User: The target is a putative transcriptional regulator.

Target sequence: MGSYFVYDQIKKEELIRSLTDQLTVLRTKAEVSQEQLALVIGISRQTYSTIETKKKQMSWQIYMALILYFNSNEKTKKLLHTIVEVPDGIKD

Starting nanobody binder, numbered sequentially: EVQLVESGGGLVQAGGSLRLSCAASGSGLNVDVMGWYRQAPGKQRVVVASILSSGTSSYSNSVKGRFTISRDNAKNTVYLQMNSLKPEDTAVYYCWLFDRSDNVYWGQGTQVTVSS

Predicted starting complex, target first:
Amino acid sequence: MGSYFVYDQIKKEELIRSLTDQLTVLRTKAEVSQEQLALVIGISRQTYSTIETKKKQMSWQIYMALILYFNSNEKTKKLLHTIVEVPDGIKD
Amino acid sequence: EVQLVESGGGLVQAGGSLRLSCAASGSGLNVDVMGWYRQAPGKQRVVVASILSSGTSSYSNSVKGRFTISRDNAKNTVYLQMNSLKPEDTAVYYCWLFDRSDNVYWGQGTQVTVSS
Repeated sequence: MGSYFVYDQIKKEELIRSLTDQLTVLRTKAEVSQEQLALVIGISRQTYSTIETKKKQMSWQIYMALILYFNSNEKTKKLLHTIVEVPDGIKD
Repeated sequence: EVQLVESGGGLVQAGGSLRLSCAASGSGLNVDVMGWYRQAPGKQRVVVASILSSGTSSYSNSVKGRFTISRDNAKNTVYLQMNSLKPEDTAVYYCWLFDRSDNVYWGQGTQVTVSS
């Protein structure tokens, strides 16, 4: 009980890639800019842009923040569960 | 009742092209997001591409630069132009859509087979 989000590095990379591939659609569906989303999750706009354009892989901490954001946003919750592999224990 | 009808699948040699179409119909249908996923035998489904009504799109890394998703909003139709096809693209391709009420629908699939 309480082992949610405990994954080996290979699985974390698969989860991160699944989300990264769909970030542009998810963010646009949420109706927020890169700047706004970066502010919400506590990183710079430039850092967010390098992640969304796939120039740099997000950290696991950024991944968890983005999943929480999209799963808590009614505009994106159901879409997230449809187009992204979501960690065990996240409910739509 | 919402119906999704895919077409355009078939057998093609590596390096070739195919264009998939998926027409959505239904009473009161207000389409928001459309897209494609694929499933190869014995493998999990993989989302290939998605597109908003605005035209904003996302692609899986495996198809980026080779596949292009597009849509005709007046016809509630989504397309997938598949160029430079590889044997690893062999799969059943399913279209899917979200309406503006967050209902999700998906089609019955069309087979794409890429021979080497």

All structures and binding effects discussed here are computed rather than measured.

In the first round, binder Y59 in CDR2 only grazes target D21 and K54. Tighter or looser binding after Y59->F?

Reply: Neither, really, in the prediction. F59 brushes the same residues plus target Q22, so the hydroxyl seems to matter little. Y59 stays.

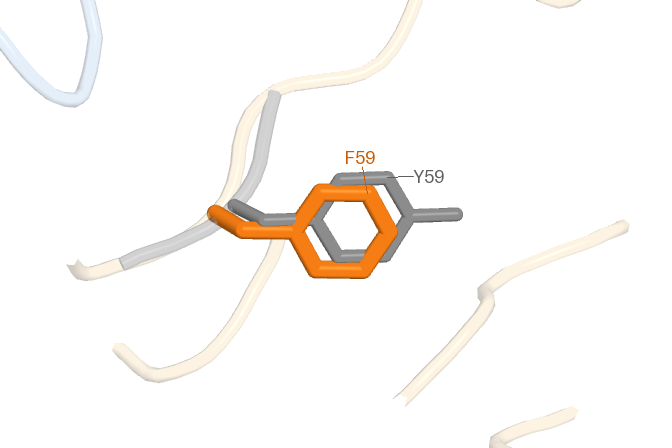
Y59->F, with no target residue near enough to draw; close-ups show the old side chain gray, the new orange and target residues blue. The close-ups each come from a single predicted structure, whose polar contacts are dashed; the text counts only contacts that most of the models share.

User: Binder L52 in CDR2 rests against target V25 and T28. Could you help me understand how L52->F affects recognition?

Reply: Predicted recognition suffers badly. No reliable complex emerges, perhaps because the phenyl ring is too bulky against this helix.

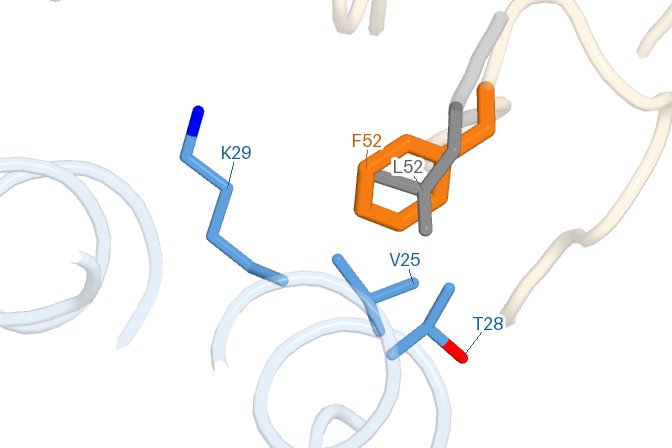
L52->F with target V25, T28 and K29.

User: In CDR3, binder D102 hydrogen-bonds to target K78 through a backbone atom. True or false: D102->W would boost affinity.

Reply: False; predicted affinity falls sharply, with no dependable binding mode. A large indole may suit this lysine's surroundings much less than a small acid does.

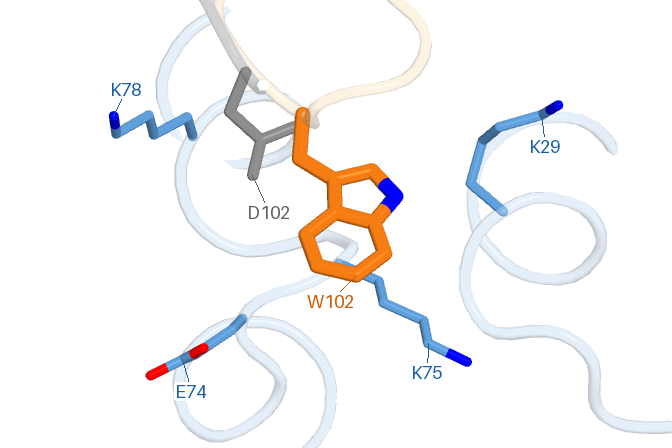
D102->W with target K29, E74, K75 and K78.

User: Back to binder L52, lying on target V25 and T28. True or false: L52->I strengthens binding.

Reply: False; modelled binding gets weaker. I52 keeps both partners, and binder D32 and D102 gain packing on target K29 and K78 respectively. However, binder T56 loses target T28, and binder F98 loses target T82. Branching nearer the backbone may shift how the nanobody sits.

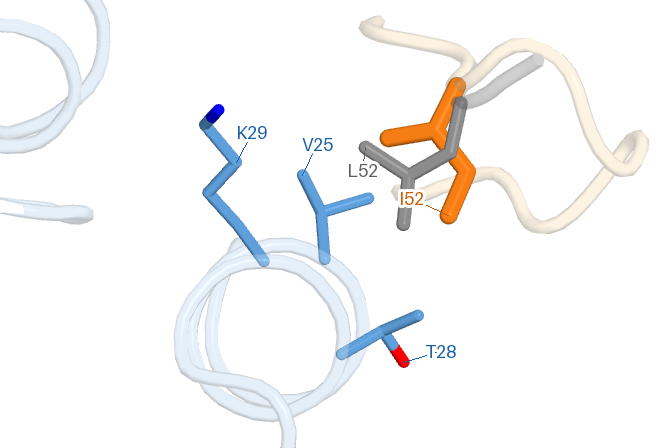
L52->I with target V25, T28 and K29.

User: Binder T56 in CDR2 leans on target T28. Verdict on T56->Y?

Reply: Strongly detrimental, as computed. The complex becomes uncertain, which suggests little room for a large ring there.

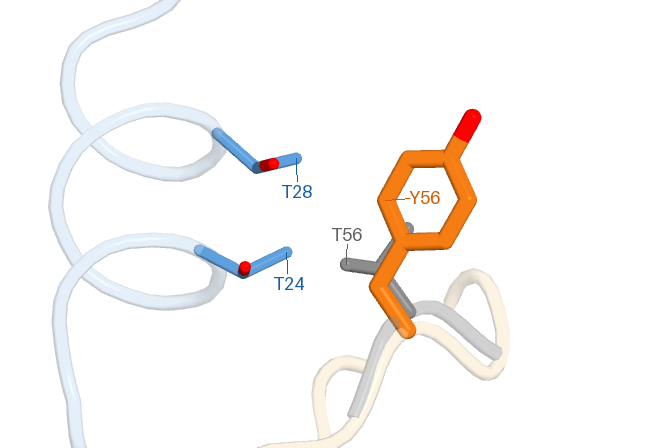
T56->Y with target T24 and T28.

User: Binder S58 in CDR2 touches target Q22 and V25, hydrogen-bonding to the V25 backbone. Tighter or looser after S58->P?

Reply: Much looser, by prediction, with no trustworthy placement. Proline constrains the backbone and removes its amide hydrogen, which could distort this stretch of the binder.

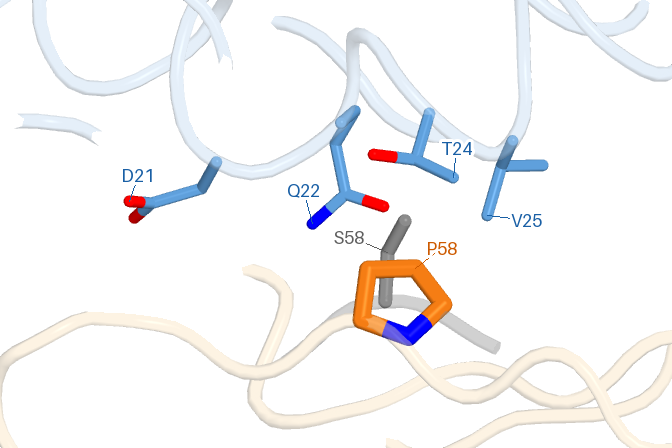
S58->P with target D21, Q22, T24 and V25.

User: What does L52->H do to recognition, given the binder leucine's contacts with target V25 and T28?

Reply: Predicted recognition improves, and this becomes the working design. H52 keeps T28 but gives up V25, while binder T56 gains target T24. A ring that is smaller and more polar than phenyl may suit the threonine-bearing surface.

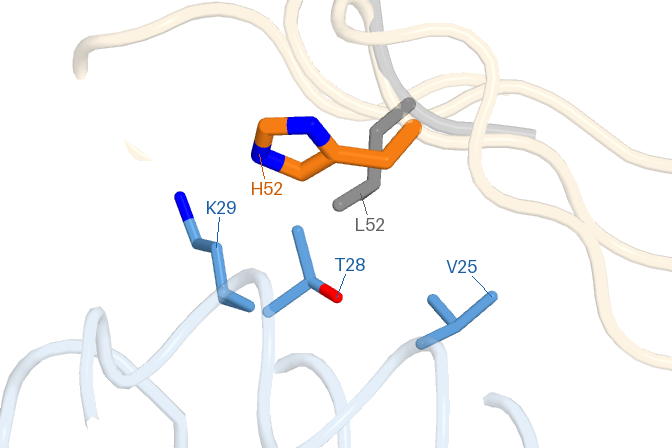
L52->H with target V25, T28 and K29.

User: Binder F98 in CDR3 sits against target K78, L79 and T82. True or false: F98->Y would raise affinity.

Reply: False; expected affinity drops below the working design's. Y98 retains K78 and L79 and hydrogen-bonds to the L79 backbone, but both it and binder W106 lose T82. Accommodating the hydroxyl probably costs more than the bond repays.

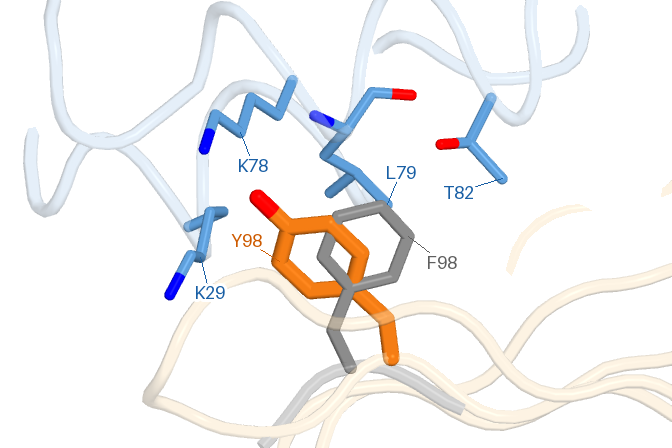
F98->Y with target K29, K78, L79 and T82.

User: Binder S58 packs against target Q22 and V25, with that hydrogen bond to V25. True or false: S58->I strengthens binding.

Reply: False; predicted binding is far weaker, and no credible arrangement appears. Together with proline, this suggests the spot takes only very small side chains.

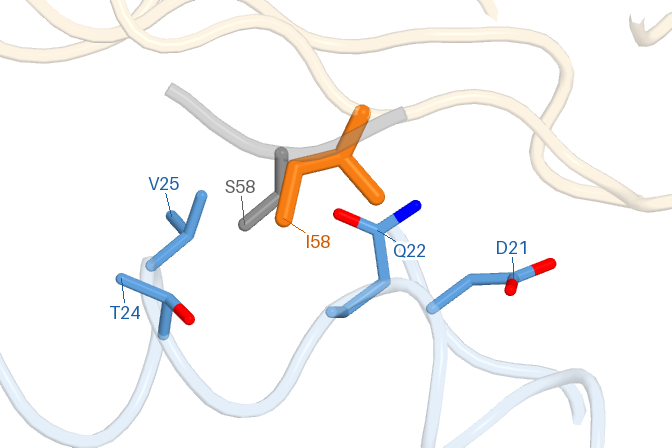
S58->I with target D21, Q22, T24 and V25.

User: Binder H52 contacts target T28. Verdict on H52->Q?

Reply: Severely detrimental in the model, which cannot place the binder with confidence. Polarity alone seems insufficient; flexible glutamine lacks histidine's compact, flat shape.

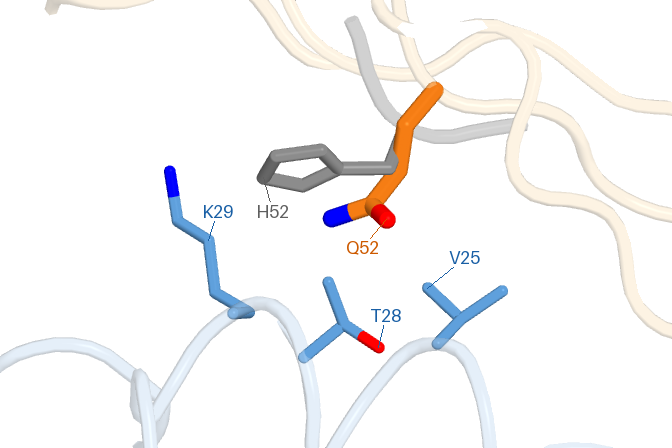
H52->Q with target V25, T28 and K29.

User: Binder F98 covers target K78, L79 and T82. Tighter or looser after F98->W?

Reply: Far looser, the prediction says, without a well-defined complex. Both enlargements of F98 fare worse, pointing to limited space.

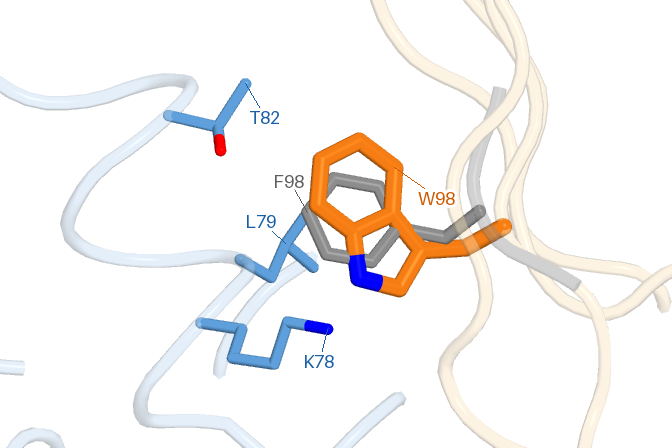
F98->W with target K78, L79 and T82.

User: Starting again from binder F98 on target K78, L79 and T82, how does F98->L affect recognition?

Reply: Modelled recognition improves, so the replacement joins H52 in the working design. L98 holds K78 and L79 but releases T82. Binder W96 picks up T82, binder V104 reaches K78, and H52 gains target K29. The smaller hydrophobic side chain plausibly lets its neighbours settle closer.

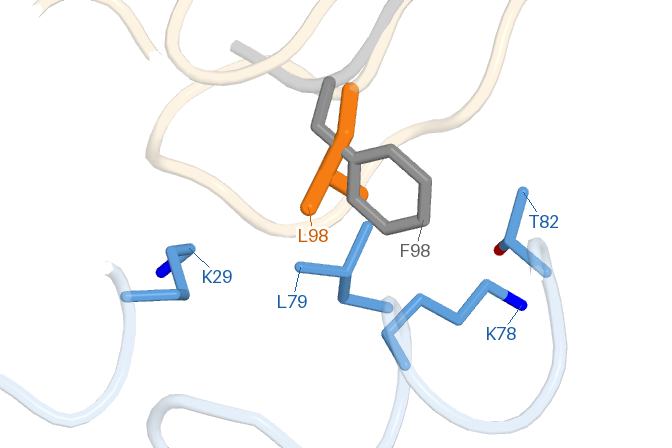
F98->L with target K29, K78, L79 and T82.

User: Binder D32 in CDR1 lies against target K29 and forms a salt bridge with it. True or false: D32->M would boost affinity.

Reply: False; computed affinity drops steeply, and the binding mode is unresolved. Neutral methionine cannot pair with lysine's charge, the likely cost.

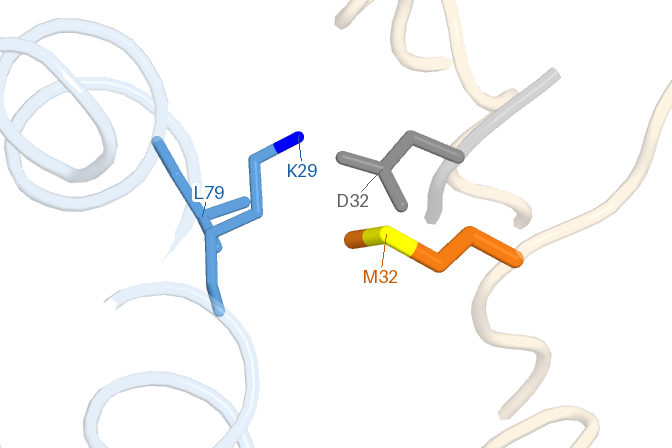
D32->M with target K29 and L79.

User: Binder Y59 now skims target D21, Q22 and K54. True or false: Y59->T strengthens binding.

Reply: False; predicted binding is essentially unchanged. T59 just brushes D21 and K54, and binder S58 gains a hydrogen bond to the D21 backbone without evident benefit. The position seems peripheral, and the working design keeps Y59.

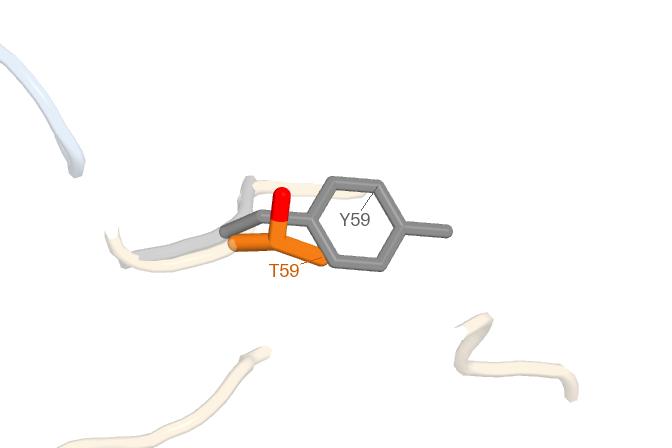
Y59->T, with no target residue close enough to show.

User: Binder D32 has both packing and charge pairing with target K29. Verdict on D32->Y?

Reply: Highly detrimental, by prediction, leaving no convincing complex. Like methionine, tyrosine removes the charge and adds bulk, so either could contribute.

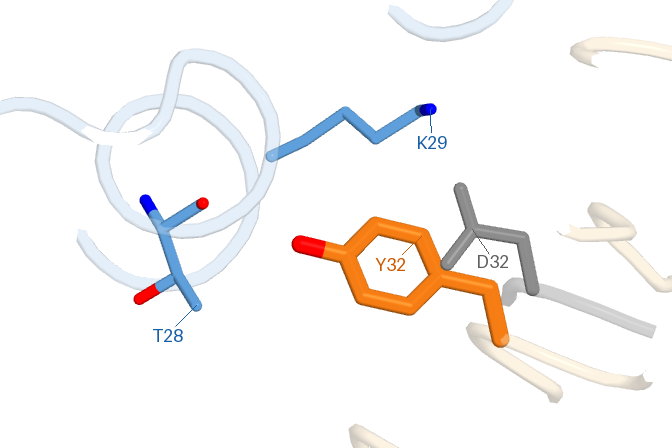
D32->Y with target T28 and K29.

User: Binder S58 meets target Q22 and V25 and hydrogen-bonds to the V25 backbone. Tighter or looser after S58->A?

Reply: Tighter, as modelled, and A58 enters the working design. It keeps both packing partners despite losing the hydrogen bond, and binder T56 gains V25. A methyl group probably fits beside valine without the crowding of proline or isoleucine.

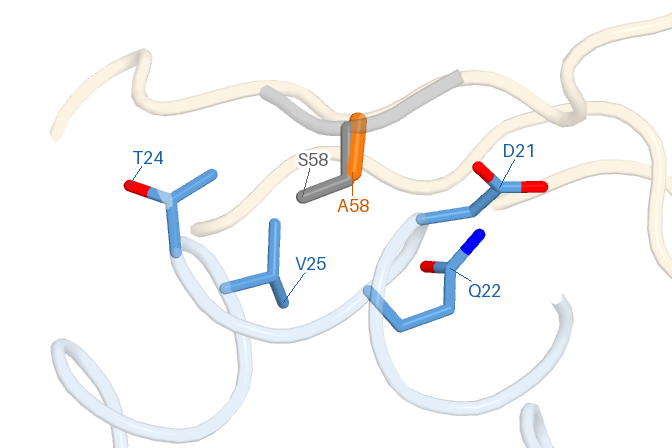
S58->A with target D21, Q22, T24 and V25.

User: Which design is best overall?

Reply: The one carrying L52->H + S58->A + F98->L. It is predicted to bind far better than the starting nanobody, with a confidently modelled interface.

Its sequence: EVQLVESGGGLVQAGGSLRLSCAASGSGLNVDVMGWYRQAPGKQRVVVASIHSSGTSAYSNSVKGRFTISRDNAKNTVYLQMNSLKPEDTAVYYCWLLDRSDNVYWGQGTQVTVSS

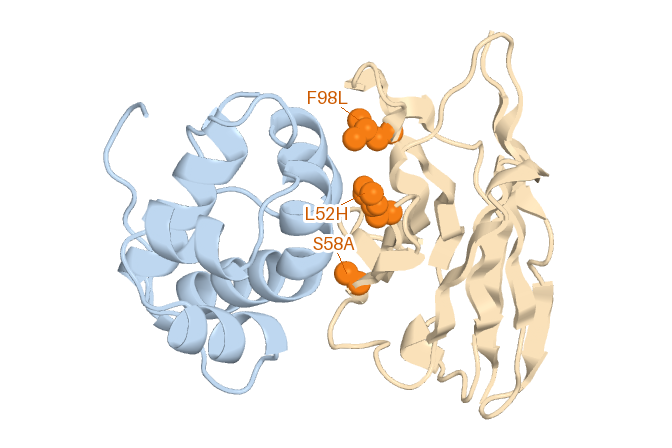
The whole final complex, with the target pale blue, the binder pale orange and the side chains that differ from the start as orange spheres.

User: What does this target want from a binder?

Reply: The predictions favor a close fit against two helical patches. Along target D21 to K29, they prefer an acid at binder 32 for K29, compact histidine at 52 against T28 and K29, a modest threonine at 56, and tiny alanine at 58 against Q22 and V25. Binder S50 and N61 add hydrogen bonds to Q22 and D21, though neither is varied.

Along target K78 to I83, they favor a medium-sized hydrophobic residue at binder 98, leucine being the best tried, and aspartate over tryptophan at 102. Binder V33, Y37, V47, W96 and V104 supply further, untested packing. Binder 59 tolerates both replacements tried.

The main thing to avoid is added bulk: large aromatics at binder 32, 52, 56 and 102, tyrosine or tryptophan at 98, and proline or isoleucine at 58. The predictions also disfavor isoleucine or glutamine at 52, and giving up the acid that pairs with target K29.